# A minibinder on the surface of N-acetylglucosamine-6-phosphate deacetylase

The binder covered a patch of helices, loops and a little strand on N-acetylglucosamine-6-phosphate deacetylase from Actinomycetota. Acidic and basic side chains lay there among small hydrophobic residues and exposed backbone groups. Every structure and effect described here was computed, and none was confirmed by experiment.

Target sequence: MSVTLCGMRLVTEDDVIEDAIIAIEGERVVGVRRGSRPAGAIDLEGALVMAGFVDQHCHGGGQGDFFSADIDQIRTAAATHLAHGTTTIVASLVTATTEDLLAQLAALRPTVADGTIAGVHLEGPWISPQECGAHDITLLRSPDPAEIETLLDAAGSDIAMVTLAPELAGGVAATEQFVDAGVVVAVGHTEADLATTRAAIDSGATVATHLLNRMPVLHKRSPGPVLALMDDPRVVCELIVDGVHIDPEMVRFVIDHVGPDRVAAVTDAMGAAGAPEGRYKIGYLDVEVADGQARLTSDGALAGSVLTLDTALVNLVTKCGQSLPDATRMLSATPARTMGLTDRGRLAAGMRADLVVLDDQLSISRVMRAGTWVSGPQ

Starting binder: MKRAVAILRRIMRRNKEEYLKFLDKGEIPPNYDAFGFKSEEELREVIEALRKHPGYEKFLKRLR

Here is the predicted structure of the unmutated complex.
């Protein structure tokens, strides 16, 4: 089935192309050009168009939790973020026992297979007790090579990324073990020093999990992981651009230093994203959501976000001073490349036809995923 | 070379259906520049390095 879209302002990594035309056959873009409206094309009447967003770090949304045995919750979480422009999503789990992780990987497998989610992110259990945040501290542990092999064998290729603290016993070796399996290794929830962080990067870590959150602050005599992660061009830094986890001026500072090709905007969203405030769970833990913030009932610690990536787009542009080309890099191109998704993150011949149609206020009016129009946010 | 092999592993893991098809035929995927490789020759060298890596068979078993 062929569809031609025209009459748009197409955001690319380098500029905004006026009078753009996108030709689509089935699920794929077959061409992008400029010109007058072809006969039979769908006129987008001057709307902005961006590549569909790629969220590499999300725990839930729409009252659904990716750490749920109920597949309807998994599908609801993915559909909620899709309505907000996220055409590709990696489902993040939380710290759990080996048994519960195996059960959850099995529960997620049909949704990886049908493309509902692009893969699974194991955030923990191999993270620092001192920086655990919204994880059950009693279940944290040092990485065990045999446990890692058990999880990788059971999950086939479904595990896409792991977040670990490299200072834990065996943490650098675990980094190598995951990298050798083709898994992206992210450093986060860590109290590592500079040298240990650099050892993880040298062993193949390529992501900083929500940079600046749940790691030692940048300190002039003990610079810690922040300096190591920001200064190494091999590292992509996740940022939660919700105005809660990190101040917009700090977001701008990080982007100015590392560049938009080294930033992935992530939601770190929990079940309240795109849903009413109130009581929720993240994994095993109770969360209260109020005033745009999700916090553990036990101690008030931030427990994920209520962010959707359409809101992250608005924040990047209006609060962090980012251009639309830089925003599409951080929302789409950079995370697609980071996760190894070769047909996402850009609108060009051969890419999956994933796009968002936006008005001048950067509100989503339409979303297309794999060549099919879907509902926008309600 | 070590990093190039790691990049290829990540790509194969996320795009397994497409890439196993080419590798099972002994062919080079045509879009090497989308993966950050500079030439078909570079990708060919990385594929050969991957095939010689001690963990290659286990890696493939997990993809299939």
């Amino acid at each position: 089935m062929s569809v031609t879209l025209c009459g748009m302002r197409l955001v690319t990594e380098d500029d905004v192309i006026e009078d753009a035309i996108i030709a689509i056959e089935g699920e794929r873009v077959v061409g992008v050009r400029r010109g007058s409206r072809p006969a039979g094309a769908i006129d987008l009447e001057g709307a902005l168009v961006m590549a569909g967003f790629v969220d590499q770090h999300c725990h839930g949304g729409g009252q659904g939790d990716f750490f749920s045995a109920d597949i309807d919750q998994i599908r609801t979480a993915a559909a909620t973020h899709l309505a907000h422009g996220t055409t590709t999503i990696v489902a993040s789990l939380v710290t759990a026992t080996t048994e519960d992780l195996l059960a959850q990987l099995a529960a997620l497998r049909p949704t990886v297979a049908d493309g509902t989610i692009a893969g699974v992110h194991l955030e923990g259990p191999w993270i620092s007790p001192q920086e655990c945040g919204a994880h059950d501290i009693t279940l944290l542990r040092s990485p065990d090579p045999a446990e890692i092999e058990t999880l990788l064998d059971a999950a086939g290729s479904d595990i896409a990324m792991v977040t670990l603290a490299p200072e834990l016993a065996g943490g650098v070796a675990a980094t190598e073990q995951f990298v050798d399996a083709g898994v992206v290794v992210a450093v986060g929830h860590t109290e590592a020093d500079l040298a240990t962080t650099r050892a993880a990067i040298d062993s193949g870590a390529t992501v900083a999990t929500h940079l600046l959150n749940r790691m030692p602050v940048l300190h002039k005599r003990s610079p810690g992981p922040v300096l190591a992660l920001m200064d190494d061009p091999r590292v992509v830094c996740e940022l939660i651009v919700d105005g809660v986890h990190i101040d917009p001026e700090m977001v701008r500072f990080v982007i100015d230093h590392v560049g938009p090709d080294r930033v992935a905007a992530v939601t770190d969203a929990m079940g309240a994203a795109g849903a009413p405030e109130g009581r929720y769970k993240i994994g095993y833990l109770d969360v209260e959501v109020a005033d745009g913030q999700a916090r553990l009932t036990s101690d008030g610690a931030l427990a994920g976000s209520v962010l959707t990536l359409d809101t992250a787009l608005v924040n990047l542009v209006t609060k962090c001073g980012q251009s639309l080309p830089d925003a599409t890099r951080m929302l789409s191109a950079t995370p697609a490349r980071t996760m190894g998704l070769t047909d996402r993150g850009r609108l060009a011949a051969g890419m999956r036809a994933d796009l968002v149609v936006l008005d001048d206020q950067l509100s989503i009016s339409r979303v297309m995923r794999a060549g099919t129009w879907v509902s926008g946010p309600q | 070379m070590k990093r190039a092999v790691a990049i290829l592993r990540r790509i194969m893991r996320r795009n397994k259906e497409e890439y196993l098809k080419f590798l099972d035929k002994g062919e080079i995927p045509p879009n090497y520049d989308a993966f950050g490789f500079k030439s078909e020759e570079e990708l060919r060298e990385v594929i050969e390095a991957l095939r010689k890596h001690p963990g290659y068979e286990k890696f493939l078993k997990r993809l299939r």

Each mutant was compared with the parent sequence, the best design up to that point. Residues numbered up to 64 belong to the binder, and those above 100 to the target.

## 1. R14->Q

R14->Q weakened the modelled interaction and was dropped. In the binder's first helix, R14 had lain against the target's A160 and L341 while hydrogen bonding to the backbone of S157. Glutamine touched only G340, and was probably too short to bridge these loops.

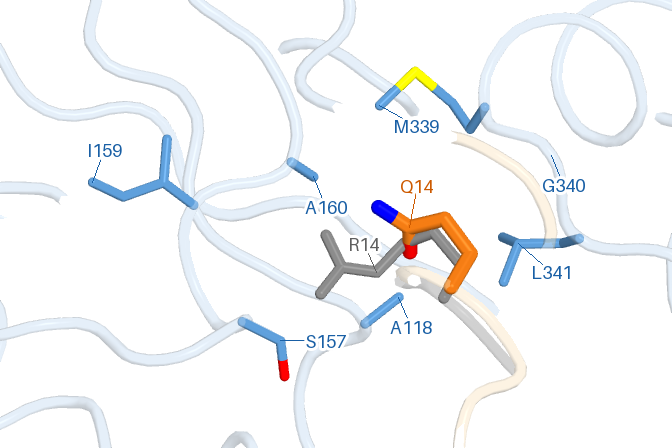
R14->Q near the target's S157, A160, G340 and L341, with the old side chain gray, the new one orange and target residues blue. In every panel, a dashed line is a polar contact in that particular model; the text follows the consensus of the predictions, so the two can differ.

## 2. I11->S

I11->S was predicted to be tolerated but brought no gain, so isoleucine stayed. This first-helix residue had rested on the target's T342, whereas serine only grazed G340 and T342. The binder's N31 picked up contacts with T342 and G350, perhaps offsetting small losses along the helix.

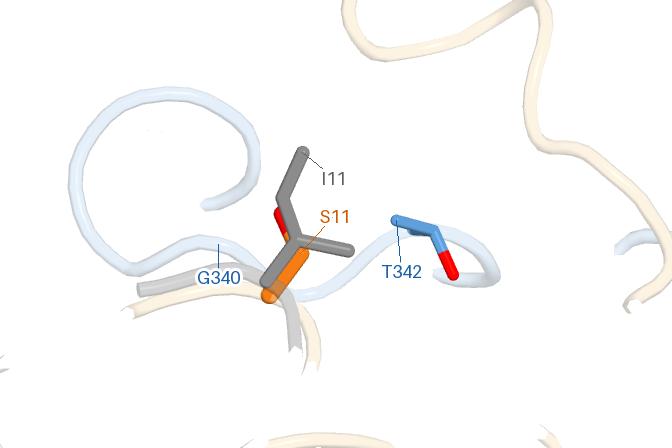
I11->S beside the target's G340 and T342.

## 3. R62->K

With R62->K, the modelled interaction became much weaker, and arginine was retained. From the fourth helix, R62 had formed salt bridges with the target's E149 and D153 and lain across L152 and G156. Lysine kept both salt bridges but lost that packing and a backbone-to-backbone hydrogen bond with S157. Positive charge alone was apparently not enough.

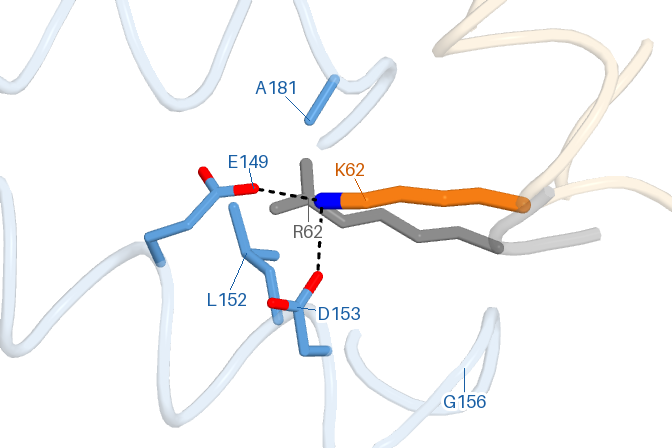
R62->K among the target's E149, L152, D153 and G156.

## 4. R62->Q

R62->Q was predicted to be severely damaging and was discarded. Glutamine replaced the salt bridges to E149 and D153 with hydrogen bonds and preserved the backbone link to S157. Like lysine, it left L152 and G156 uncovered, suggesting that the length and flat face of arginine mattered.

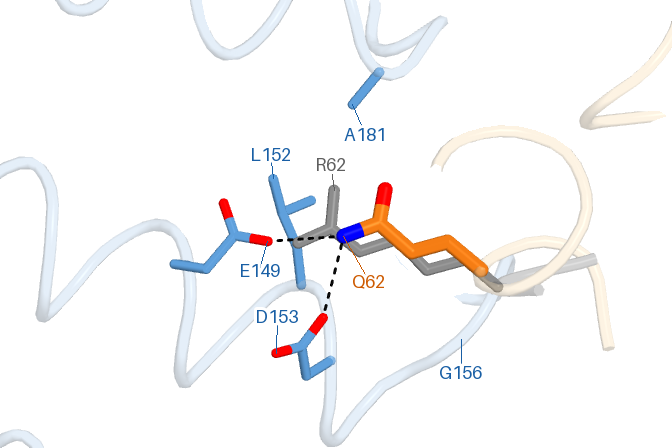
R62->Q with the target's E149, L152, D153 and G156.

## 5. R9->H/R14->L

The modelled interaction weakened sharply with R9->H/R14->L, and neither change was kept. In the parent sequence, R9 had held the target's D180 through a salt bridge, a backbone hydrogen bond and packing, while R14 reached S157, A160 and L341. The mutant could not be placed reliably on the target, so its contacts were unknown and neither change could be singled out.

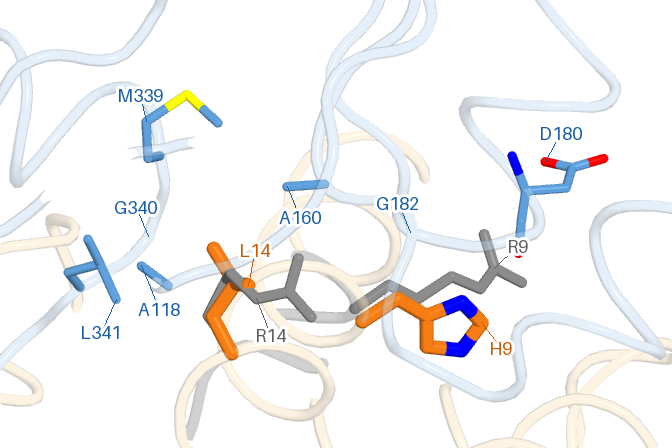
R9->H/R14->L near the target's A160, D180 and L341.

## 6. R13->A/G55->T

R13->A/G55->T strengthened the modelled interaction, and this mutant became the parent sequence. R13, in the first helix, had hydrogen bonded to the target backbone at G156, I159 and A181, but alanine only brushed S157 and G182. In the fourth helix, threonine came lightly against D180 where glycine had made no lasting contact. The R9 salt bridge with D180 also disappeared.

These contacts did not explain the gain. Burying arginine may have been costly, or threonine may have stiffened the fourth helix, but the changes were never tested separately.

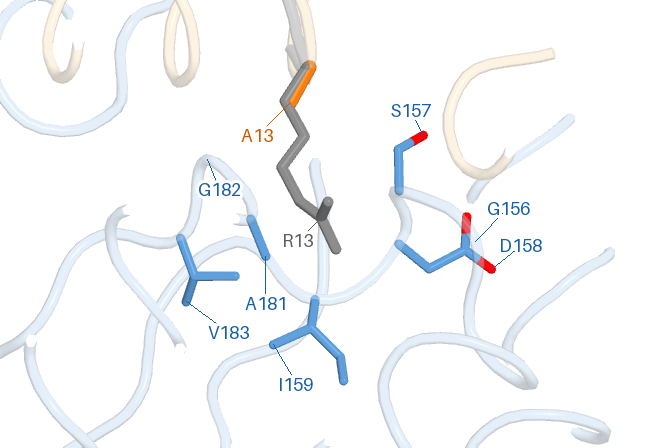
R13->A beside the target's G156, S157, I159, A181 and G182.

## 7. R3->Y/R14->Q

R3->Y/R14->Q was predicted to be damaging and was set aside. Near the start of the first helix, tyrosine removed a close approach of like charges with the target's R234 and lay against both R234 and T206. Q14 again lost S157, A160 and L341. Since R14->Q had been unfavorable alone, it was the likelier cause, and the effect of tyrosine remained unresolved.

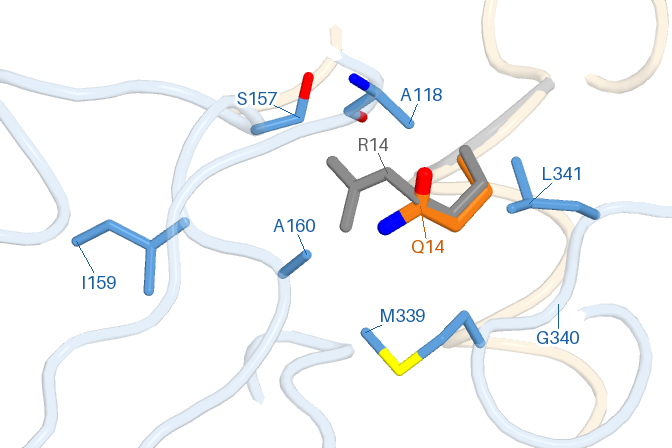
R14->Q with the target's S157, A160, G340 and L341.

## 8. M12->L

M12->L was predicted to be advantageous and joined the parent sequence. Neither residue at this first-helix position made a lasting contact with the target, and elsewhere the binder's F35 lost its contact with T342. The benefit was therefore presumably indirect: leucine, less flexible than methionine, may have steadied the binder's fold.

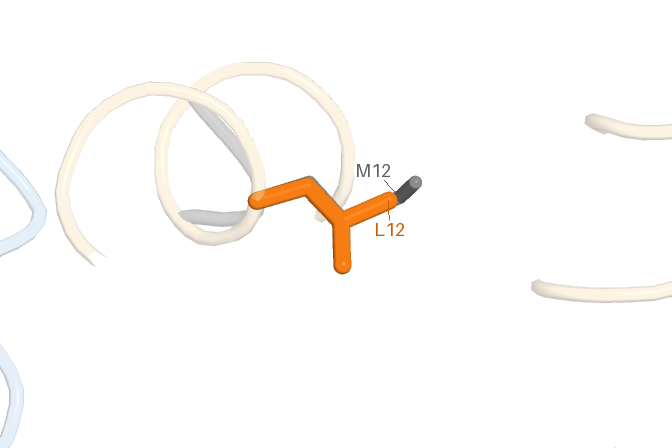
M12->L, with no target residue close enough to be drawn.

## 9. A34->Y

A34->Y made the modelled interaction weaker, so alanine remained. This loop residue had sat against the target's T342. Tyrosine instead reached R346 and hydrogen bonded to the backbone of A333 and R344. The binder's N15 gained contacts with T342, but I11 lost G340. The bulky ring may have shifted the binder at a cost its new bonds did not repay.

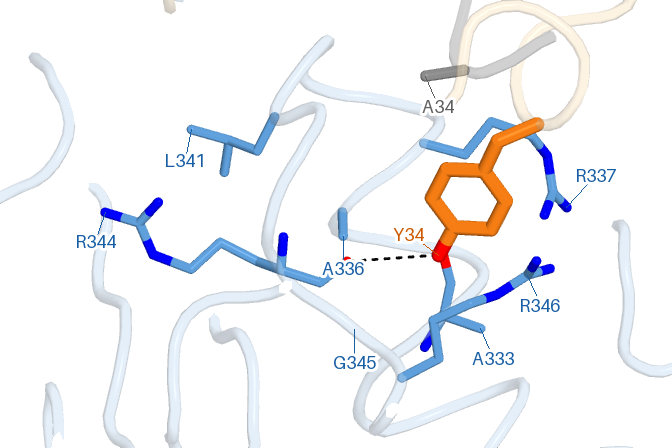
A34->Y near the target's A333, R344 and R346.

## 10. R62->Y

The modelled interaction was essentially unchanged by R62->Y, and the parent sequence kept arginine. Tyrosine gave up both salt bridges, yet covered the target's L152 and G156, added A181 and preserved the backbone bond with S157. Lysine and glutamine, tried in an earlier parent sequence, had both lost the packing. Together these mutants suggested that covering L152 and G156 mattered more than charge.

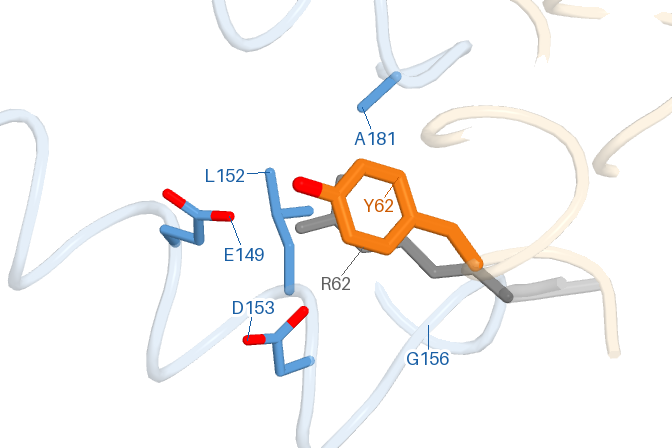
R62->Y among the target's E149, L152, D153, G156 and A181.

## 11. F59->N

F59->N was predicted to be highly damaging and was not adopted. The fourth-helix phenylalanine had rested on the target's A181, whereas asparagine hydrogen bonded to the backbone of D180. R9 regained its salt bridge, but the binder's I11, K16 and Y19 lost contacts with G340, S157 and T342, respectively. The ring probably both shielded a nonpolar spot and helped seat the binder.

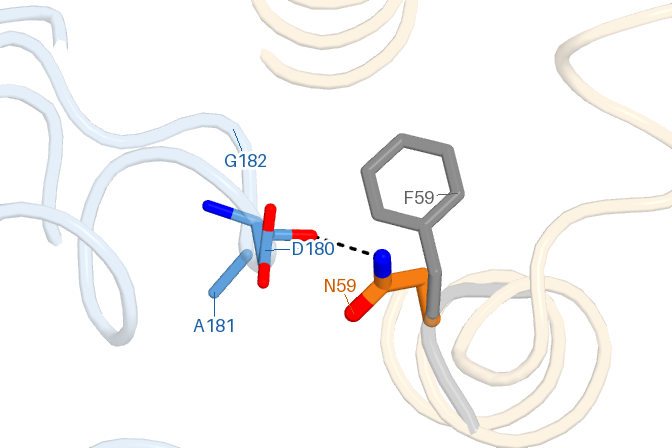
F59->N beside the target's D180, A181 and G182.

## 12. R9->N

A weaker modelled interaction followed R9->N, and the change was dropped. Asparagine preserved the hydrogen bond from the first helix to the target's D180 backbone but no longer lay against that residue. The parent sequence already lacked a steady salt bridge here, so the loss more likely reflected the shorter side chain's reduced contact.

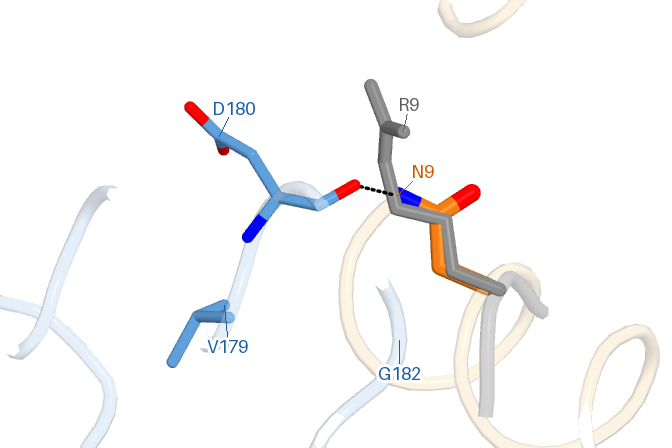
R9->N near the target's V179, D180 and G182.

## 13. K25->E/L63->I

K25->E/L63->I was predicted to be tolerated, without enough benefit to be carried forward. Position 25, in the second helix, stayed clear of the target with either charge. In the fourth helix, isoleucine pressed against the target's S157, which leucine had only skimmed, but the closer fit brought no evident gain for the pair.

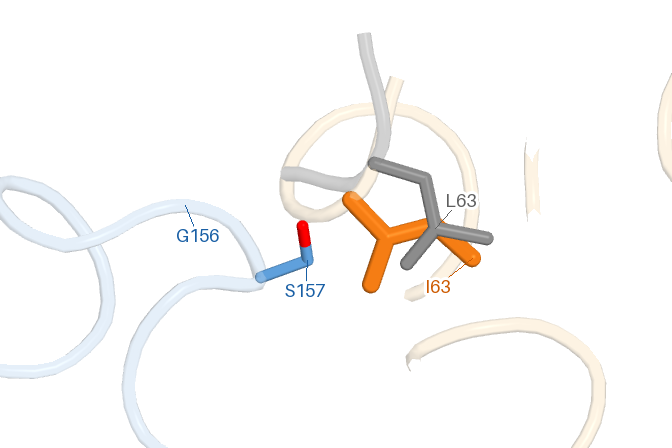
L63->I beside the target's G156 and S157.

## 14. A34->Y/F37->Y

A34->Y/F37->Y left the modelled interaction weaker, and both loop changes were discarded. Y34 exchanged alanine's contact with the target's T342 for R337, R346, M351 and the R344 backbone, while position 37 made no lasting target contact with either ring. I11 again lost G340, and K16 and Y19 lost their hydrogen bonds. The result resembled A34->Y alone, pointing to bulk at position 34.

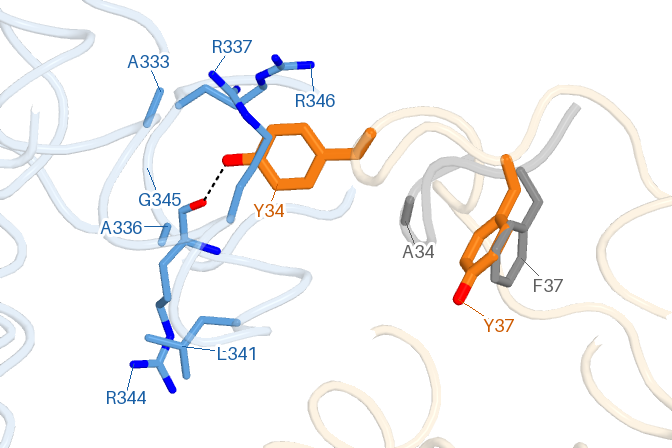
A34->Y/F37->Y near the target's R337, R344 and R346.

## 15. K2->Q

K2->Q had a neutral predicted effect, and lysine stayed. Glutamine broke the salt bridge with the target's E176, while the binder's N15 gained a hydrogen bond to the T342 backbone. At the tip of the first helix, the ion pair was probably exposed to water and worth little.

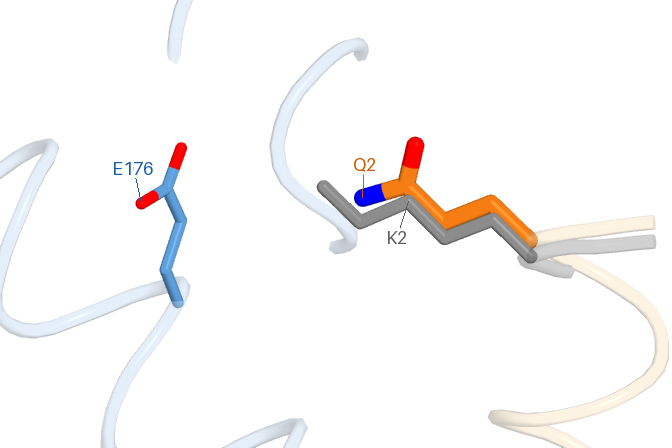
K2->Q beside the target's E176.

## What the target wants from a binder

The best design carried M12->L, R13->A and G55->T. Its predicted interaction was far stronger than that of the starting binder, and its interface was modelled with confidence.

Final binder: MKRAVAILRRILARNKEEYLKFLDKGEIPPNYDAFGFKSEEELREVIEALRKHPTYEKFLKRLR

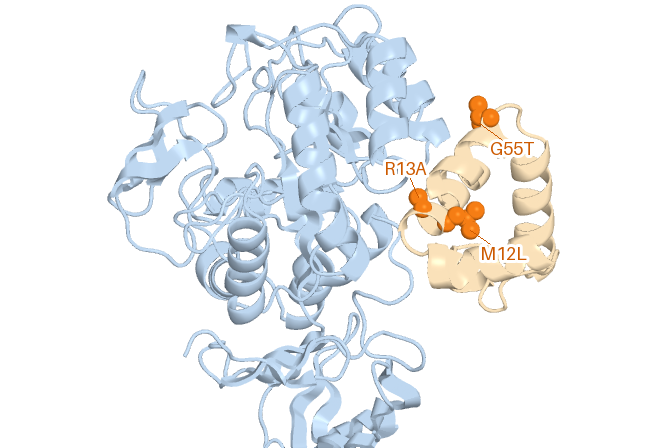
The final complex, with the target pale blue, the binder pale orange and side chains that differ from the start as orange spheres.

The predictions favored large side chains lying closely against the target. In the fourth helix, these were phenylalanine at 59 over the target's A181, and arginine or tyrosine at 62 across L152 and G156. In the first helix, they favored arginine at 9 along D180, and at 14 reaching A160, L341 and the S157 backbone. The binder's R10, N15, K16 and Y19 also contributed contacts but were never varied.

Behind these contacts, the predictions preferred leucine at 12, and alanine at 13 paired with threonine at 55. Positions 2 and 11 accepted neutral polar residues. The changes to avoid were shorter polar side chains at 9, 14, 59 and 62, lysine at 62, and tyrosine in place of the small alanine at 34. Across this surface, preserving close packing appeared to matter more than adding hydrogen bonds or keeping every salt bridge.